A lone tryptophan, the only one in the chain, sits on a strand of this target: small ribosomal subunit protein bS6 from Chloroflexota. Its partner here is a 91-residue minibinder. All structures and effects on binding described below come from a predictive model, and none is a laboratory measurement.

Target sequence: MEVLLREYELAVVIRPDLGEEELPEALERVRRLVTSRGGEIVKEDQWGKRRLAYPIGKHLEGNYLISEVKLPPERIKDIESGLHISEEVLRHILIRKDD

Starting binder: GKWTYYFDNLGDSDSDAEITITPIKGGKVLIEYYKDGKLIESITASNSSAGIFSALKKLAKKLRKKPKYFNKKSQKSFEDDVAFIIEIRNR

Predicted structure:
Amino acid sequence: MEVLLREYELAVVIRPDLGEEELPEALERVRRLVTSRGGEIVKEDQWGKRRLAYPIGKHLEGNYLISEVKLPPERIKDIESGLHISEEVLRHILIRKDD
Amino acid sequence: GKWTYYFDNLGDSDSDAEITITPIKGGKVLIEYYKDGKLIESITASNSSAGIFSALKKLAKKLRKKPKYFNKKSQKSFEDDVAFIIEIRNR
């Protein structure tokens, strides 16, 4: 019997200095990080490369990926930890919306 | 509806921090900072990007008075995340 999934928005900023083939691979790793931990990706919105509101390390830009996801609430820490150690991810934020 | 923001506490890997933003009467929101599931501080604000941004900065000032739950690393990460939250909400 599976645990109920809740809806979240996951915003991820990926380092800007990836090549044309490297960026799709980085995006796929983020997707797999979510799905391998029991999540479902409902929608992705690639904002593309944008200037950061503030620098992260030496980077002034980042590739923004904004996803609507369904996650088991008990796996949030696992997902955040995976994103935290990912070399290509400059920052992330997970948002739960309750109606 | 209520919004819960889960922060990445790079300098405090053994604990979790959350901010909730909950609509309340009068066109306002209640903003609450939780650490490890415990409510640490709260503030109300106008339900607008500017009001929330200002309130989050004031909340950080209140939290600095409670260093057990909000250290220097938490403050820097919080300020960075506030800008990120505003950018996401303004989409």
């Amino acid at each position: 019997m599976e645990v109920l999934l809740r809806e979240y928005e996951l915003a991820v900023v990926i380092r800007p200095d990836l090549g044309e083939e490297e960026l799709p691979e980085a995006l796929e790793r983020v997707r797999r990080l979510v799905t391998s931990r029991g999540g479902e990706i409902v929608k992705e919105d690639q904002w593309g490369k944008r200037r950061l509101a503030y620098p992260i390390g030496k980077h002034l830009e980042g590739n923004y990926l904004i996803s609507e996801v369904k996650l088991p609430p008990e796996r949030i820490k696992d997902i955040e930890s995976g994103l935290h150690i990912s070399e290509e991810v400059l920052r992330h934020i997970l948002i739960r919306k309750d109606d | 509806g209520k919004w819960t923001y889960y922060f990445d506490n790079l300098g405090d890997s053994d604990s979790d921090a959350e901010i909730t933003i909950t609509p309340i009467k009068g066109g306002k929101v209640l903003i609450e900072y939780y650490k490890d599931g415990k409510l640490i501080e709260s503030i109300t604000a106008s339900n607008s990007s500017a009001g929330i941004f200002s309130a989050l900065k004031k909340l950080a000032k209140k939290l600095r008075k409670k260093p057990k739950y909000f250290n220097k690393k938490s403050q820097k990460s919080f300020e960075d995340d506030v800008a990120f939250i505003i950018e996401i909400r303004n989409r």

The starting binder has no reliably predicted placement on the target. Each variant is compared with the parent sequence, meaning the best design so far, and all mutations are in the binder.

## Variant 1: positions 4 and 7

What follows from T to I at position 4 and F to Y at position 7, both in the first strand?

Prediction: The variant scores below the parent sequence, which stays. One mutation removes a hydroxyl group and the other adds one, but neither design docks convincingly, so contacts cannot explain the difference.

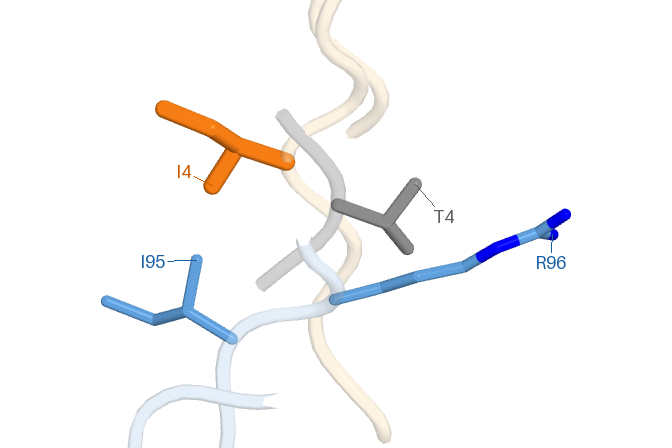
T to I at position 4 near target I95 and R96, with the old side chain gray, the new one orange and target residues blue. Each close-up shows one of several predicted models, with close polar atoms joined by dashes; only those that persist from model to model count as bonds in the text.

## Variant 2: position 84

How does F to W at position 84, in the second helix, fare?

Prediction: The calculation disfavors it, and F stays. With either ring the binder's placement remains uncertain, leaving no interface from which to read a cause.

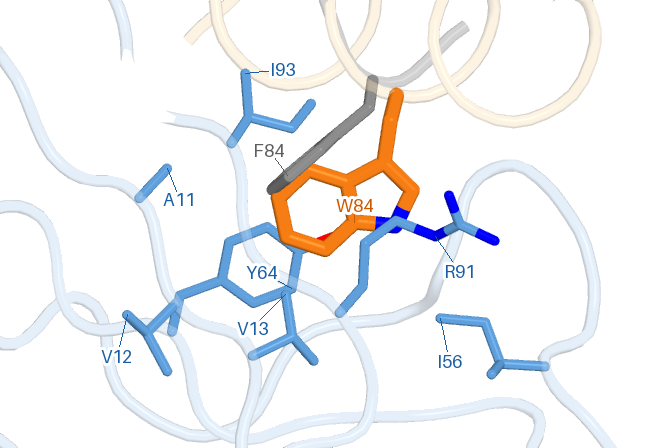
F to W at position 84, with target residues including V13, Y64 and I93.

## Variant 3: positions 8 and 11

What comes of D to N at position 8, in the first strand, with G to D at position 11, in a loop?

Prediction: The pair scores above the parent sequence and is carried forward. A defined complex appears, in which binder N8 rests against target E80 and hydrogen-bonds to it, while binder D11 grazes target H84. A neutral amide plausibly suits the acidic E80 better than another acid does, though the mutations' separate effects are unknown.

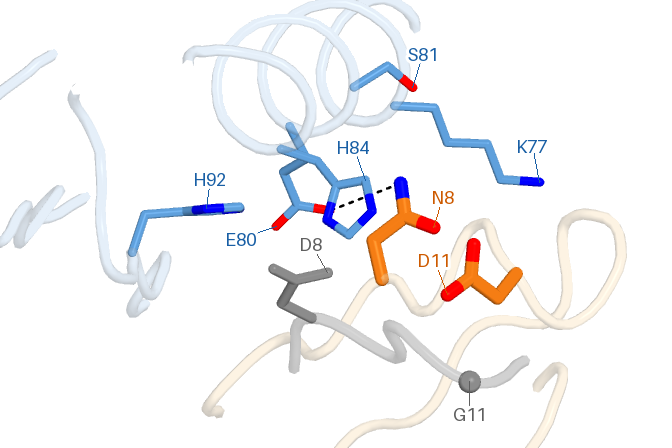
D to N at position 8 and G to D at position 11, near target E80 and H84.

## Variant 4: position 91

What does R to Y at position 91, the binder's last residue, do?

Prediction: This mutation is disfavored and set aside. Binder R91 forms a salt bridge with target E9 and lies against W47, the lone tryptophan. With tyrosine, the model cannot place the binder reliably. A ring could cover W47, but it offers E9 no positive charge, which may be the decisive loss.

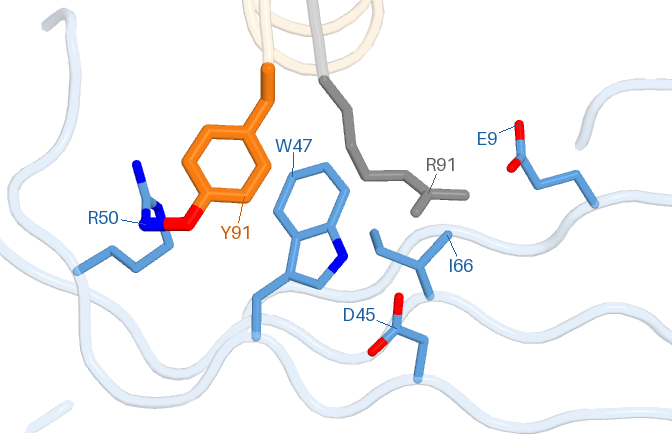
R to Y at position 91, with target residues including E9 and W47.

## Variant 5: position 80

What is the effect of D to G at position 80, in the second helix?

Prediction: The calculation favors glycine, and this becomes the parent sequence. Binder D80 lies against target R91 in a salt bridge, whereas G80 only brushes target Y54 and R91. Elsewhere, binder E79 gains contact and a hydrogen bond with target Y54, and binder D16 reaches target K77. Removing the side chain may let the binder settle in a way that outweighs the lost charge pair.

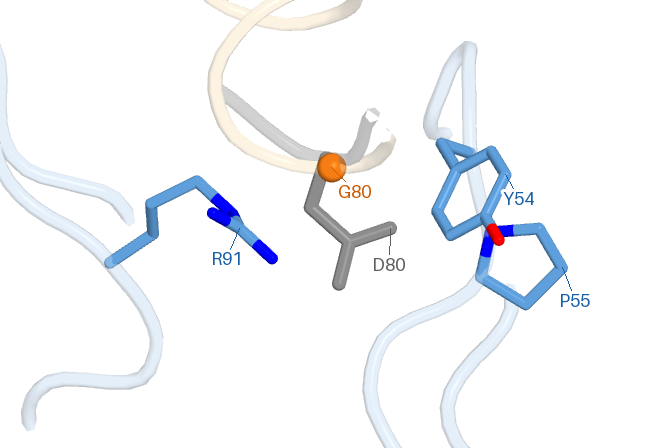
D to G at position 80, near target Y54, P55 and R91.

## Variant 6: positions 1 and 85

How do G to I at position 1, the chain's start, and I to W at position 85, in the second helix, perform?

Prediction: They score far below the parent sequence and are dropped. In the parent, binder G1 skims target D98 and D99, and binder I85 sits against target I93. The variant has no dependable docking. Tryptophan may crowd that hydrophobic contact, or isoleucine may suit the acidic tail poorly.

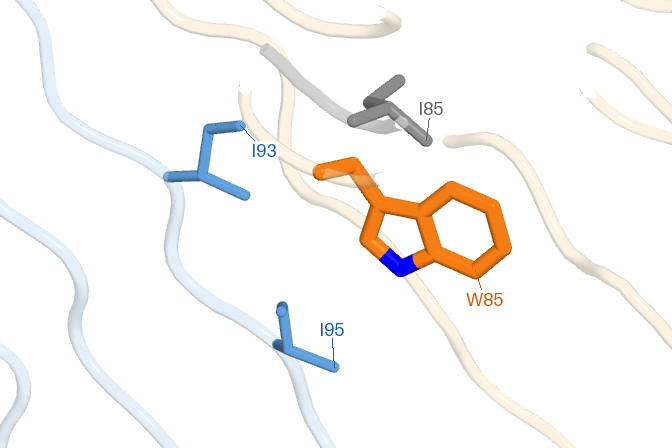
I to W at position 85, near target I93 and I95.

## Variant 7: positions 4 and 81

What happens with T to W at position 4, in the first strand, and D to Y at position 81, in the second helix?

Prediction: The pair is strongly disfavored, so the parent sequence stands. Binder T4 makes a backbone hydrogen bond with target R96, and binder D81 a salt bridge with target R91. With the two aromatics, the placement becomes uncertain. Added bulk could disturb either site, and the lost charge may also matter.

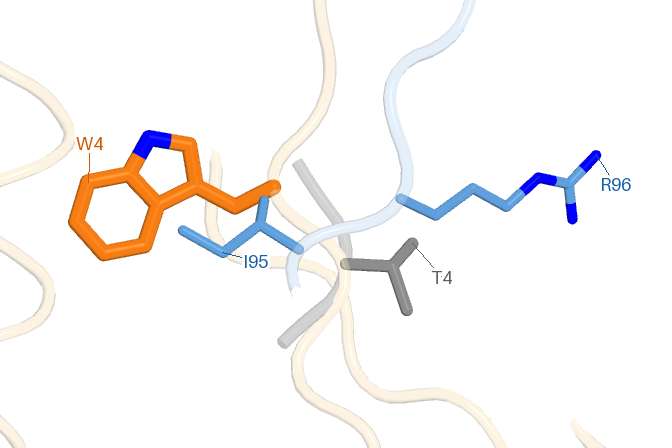
T to W at position 4, beside target I95 and R96.

## Variant 8: positions 5 and 84

What results from Y to L at position 5, in the first strand, and F to Q at position 84, in the second helix?

Prediction: The variant falls far below the parent sequence and is not kept. Binder Y5 covers target I93 and I95, but L5 reaches only I95. Binder F84 nestles among target A11, V13, Y64, R91, H92 and I93, while Q84 loses A11, V13 and H92. New contacts elsewhere, including a hydrogen bond from binder S77 to target R91, do not compensate. Thinner coverage of this largely hydrophobic surface is a likely cause, though neither mutation is isolated.

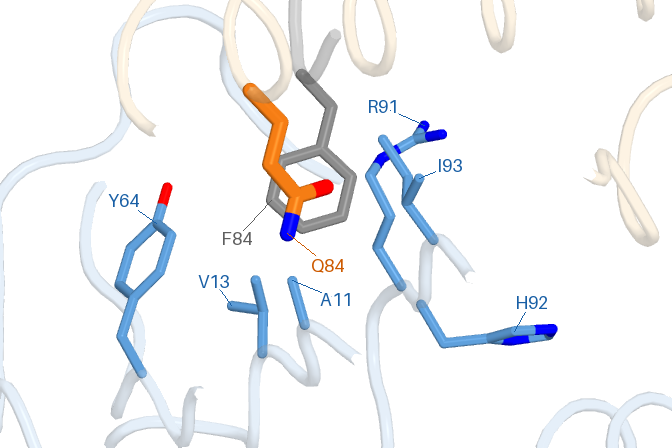
F to Q at position 84, among target A11, V13, Y64, R91, H92 and I93.

## Variant 9: positions 6 and 91

Where do Y to I at position 6, in the first strand, and R to Q at position 91, the chain's end, lead?

Prediction: The calculation disfavors them heavily, and both are discarded. Binder Y6 lies against target Y8, L94 and R96, hydrogen-bonding to R96 and, backbone to backbone, to L94. Binder R91 pairs with target E9 and touches W47, despite the like charge of target K97 nearby. The variant lacks a settled placement. Isoleucine has no ring or hydroxyl, and glutamine, like the tyrosine tried earlier, has no charge, so either could contribute.

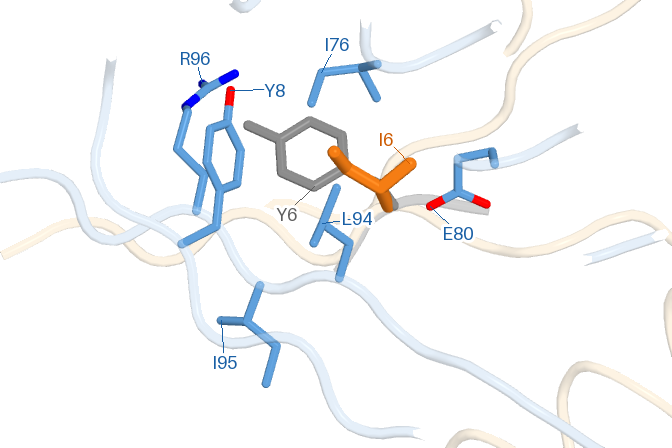
Y to I at position 6, with target residues including Y8, L94 and R96.

## Variant 10: positions 79 and 84

How does the second helix respond to E to R at position 79 and F to Y at position 84?

Prediction: The result scores well below the parent sequence, which is retained. Binder E79 touches and hydrogen-bonds to target Y54, and binder F84 fills the patch around target V13 and I93. The variant cannot be positioned with confidence. Reversing the charge may upset the Y54 contact, and a hydroxyl may be costly to bury in that patch.

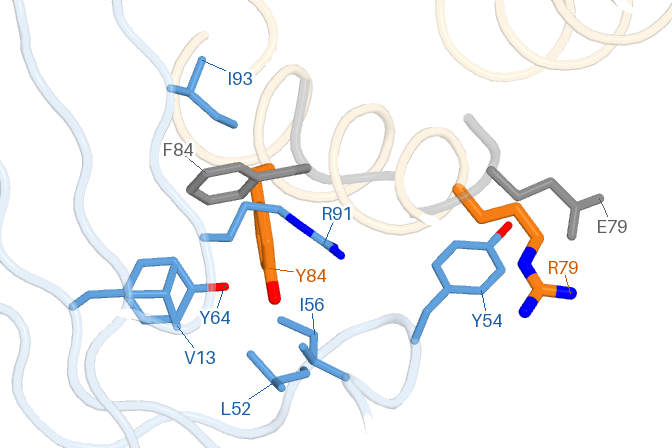
F to Y at position 84 and E to R at position 79, with target residues including V13, Y54 and I93.

## Variant 11: position 79

What does E to N at position 79, in the same helix, do alone?

Prediction: It is disfavored by a wide margin, and E stays. The parent's hydrogen bond and contact with target Y54 give way to an uncertain docking. Asparagine is shorter, uncharged and less inclined to form a helix, and any of these could matter. Position 79 may therefore account for part of the previous result too.

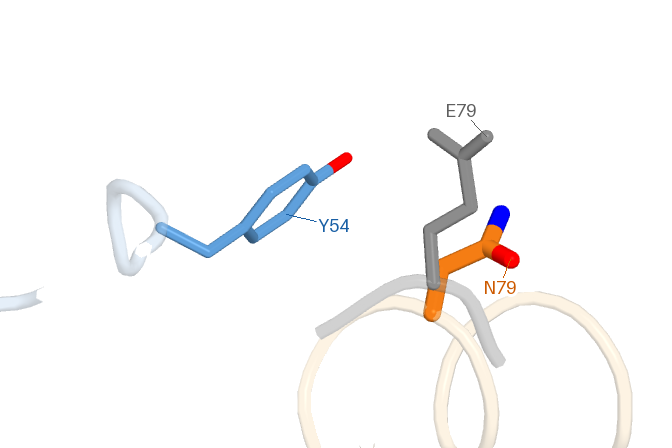
E to N at position 79, beside target Y54.

## Variant 12: positions 8 and 67

What follows from N to D at position 8, in the first strand, with P to S at position 67, in a loop?

Prediction: This variant scores below the parent sequence and is left behind. Binder N8 rests against target E80. Binder D8 instead touches target H84 and H92 and hydrogen-bonds to H84, but brings its negative charge close to E80. Binder W3 also loses target I95, and binder E79 loses target Y54. Repulsion is a reasonable explanation, although position 67, which makes no consistent target contact with either residue, could act through the fold.

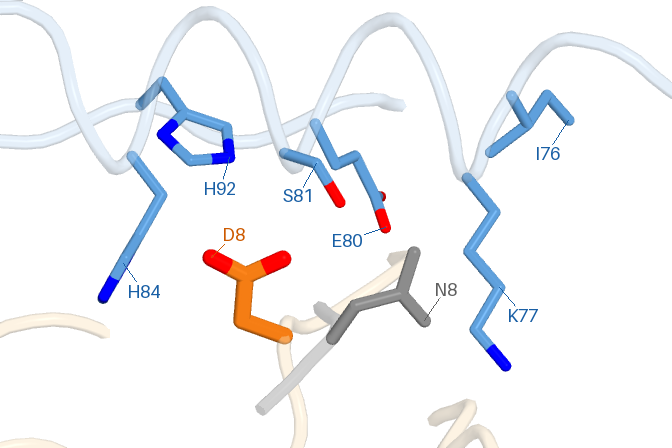
N to D at position 8, with target residues including E80, H84 and H92.

## Variant 13: positions 3 and 83

What comes of W to D at position 3, in the first strand, and A to V at position 83, in the second helix?

Prediction: The calculation strongly disfavors the pair, and the parent sequence remains. Binder W3 lies across target I95 and K97, and binder A83 lightly touches target Y54. The variant has no trustworthy placement. An acid may be unwelcome beside I95, or the branched valine may strain the helix or crowd Y54.

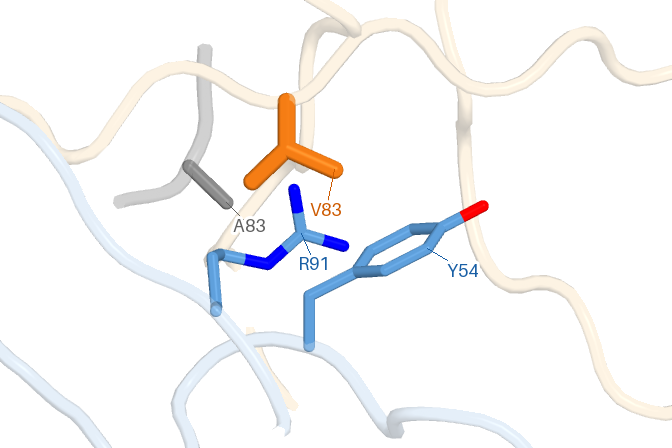
A to V at position 83 near target Y54 and R91, with the variant overlaid on the earlier design's pose.

## Variant 14: position 87

How does E to I at position 87, in the second helix, fare?

Prediction: It scores far below the parent sequence, so E is kept. Binder E87 leans on target Y64 and hydrogen-bonds to it. With isoleucine, the model no longer settles on a complex. Hydrophobic bulk apparently cannot replace a flexible side chain with a polar tip here.

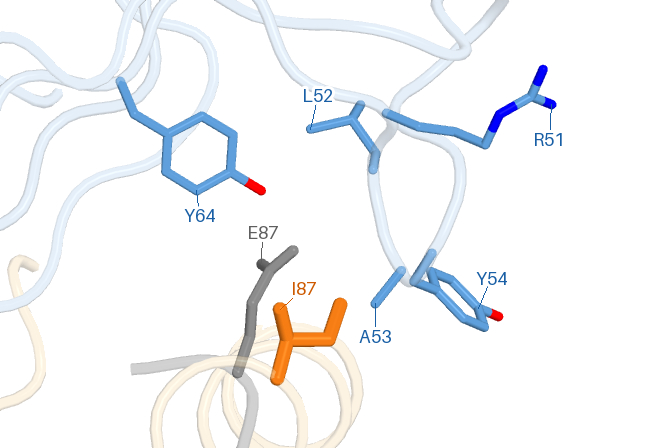
E to I at position 87 near target A53, Y54 and Y64, with the variant overlaid on the earlier design's pose.

## Variant 15: position 3

What is the effect of W to T at position 3, in the first strand?

Prediction: Threonine is favored and joins the parent sequence. Binder W3 presses against target I95 and K97, whereas T3 only grazes target I95, R96 and K97, so contacts do not explain the gain. Threonine's preference for strands may help. The large ring is evidently dispensable, which makes its loss alone an unlikely explanation for variant 13.

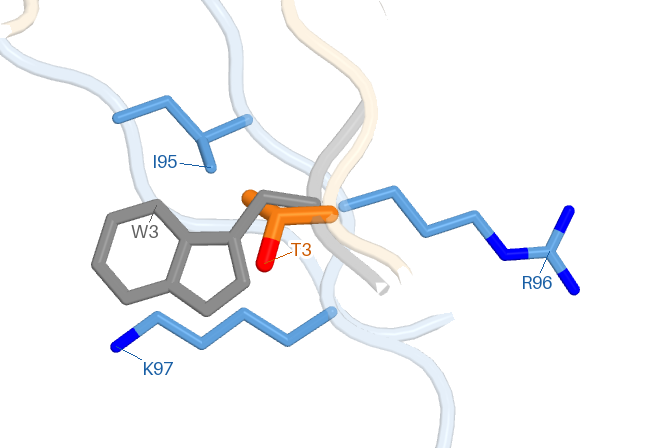
W to T at position 3, near target I95, R96 and K97.

## Variant 16: positions 16 and 81

What happens with D to L at position 16, in the second strand, and D to N at position 81, in the second helix?

Prediction: The pair scores above the parent sequence and is kept. Binder D16 touches target K77, while L16 spreads across target I76, K77 and E80. Binder D81 by now only skims target R91, and N81 skims target R91 and H92. Binder D36 gains a salt bridge with target K77, although binder E79 and I88 stop resting against target Y54 and W47, respectively. Leucine plausibly suits I76 and the hydrocarbon stems of its charged neighbors, but the two mutations are not separated.

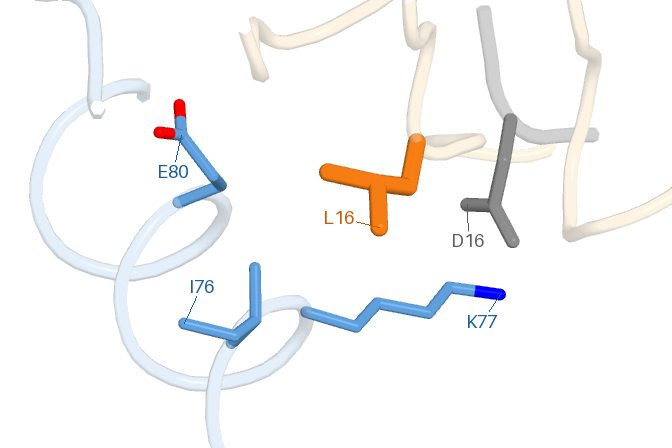
D to L at position 16, against target I76, K77 and E80.

## The resulting design

Variant 16 is the best overall, scoring far above the start with a confidently predicted interface. It carries T3, N8, D11, L16, G80 and N81.

Final binder: GKTTYYFNNLDDSDSLAEITITPIKGGKVLIEYYKDGKLIESITASNSSAGIFSALKKLAKKLRKKPKYFNKKSQKSFEGNVAFIIEIRNR

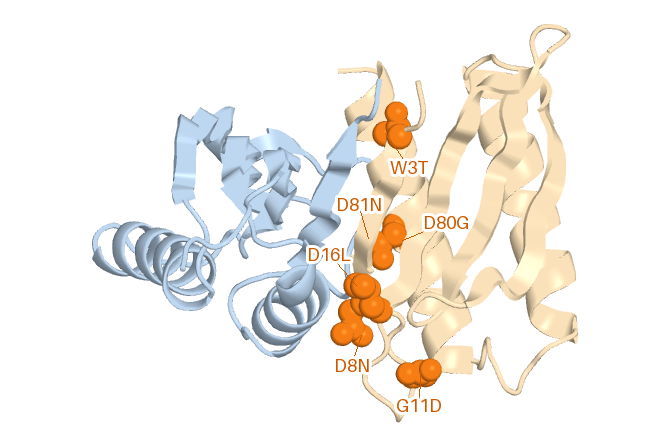
The final complex, with the target pale blue, the binder pale orange and side chains that differ from the start as orange spheres.

## What this target wants

The predictions favor a binder strand running along the target's last strand, with backbone hydrogen bonds from binder K2, T4 and Y6 to target D98, R96 and L94. Aromatics at binder positions 5 to 7 cover target I93, L94 and I95, while position 3 does better with threonine than tryptophan.

On the binder's second helix, they favor F84 in the hydrophobic patch around target A11, V13 and I93, flanked by I85 and I88. Glutamate at binder position 87 supplies a hydrogen bond to target Y64, and glycine is preferred to aspartate at position 80. Glutamate is also preferred at position 79, although its contact with target Y54 fades in the final model. At the binder's end, arginine suits target E9 and W47.

Against the target helix bearing I76, K77 and E80, the favored designs have neutral N8 and hydrophobic L16, with binder D36 answering the charge of K77.

The calculations argue against an acid near target E80, an uncharged residue at binder position 91, and larger or more polar replacements for binder F84. The evidence is firmest for single mutations on a docked parent, and a salt bridge or a broad contact does not by itself guarantee better predicted binding.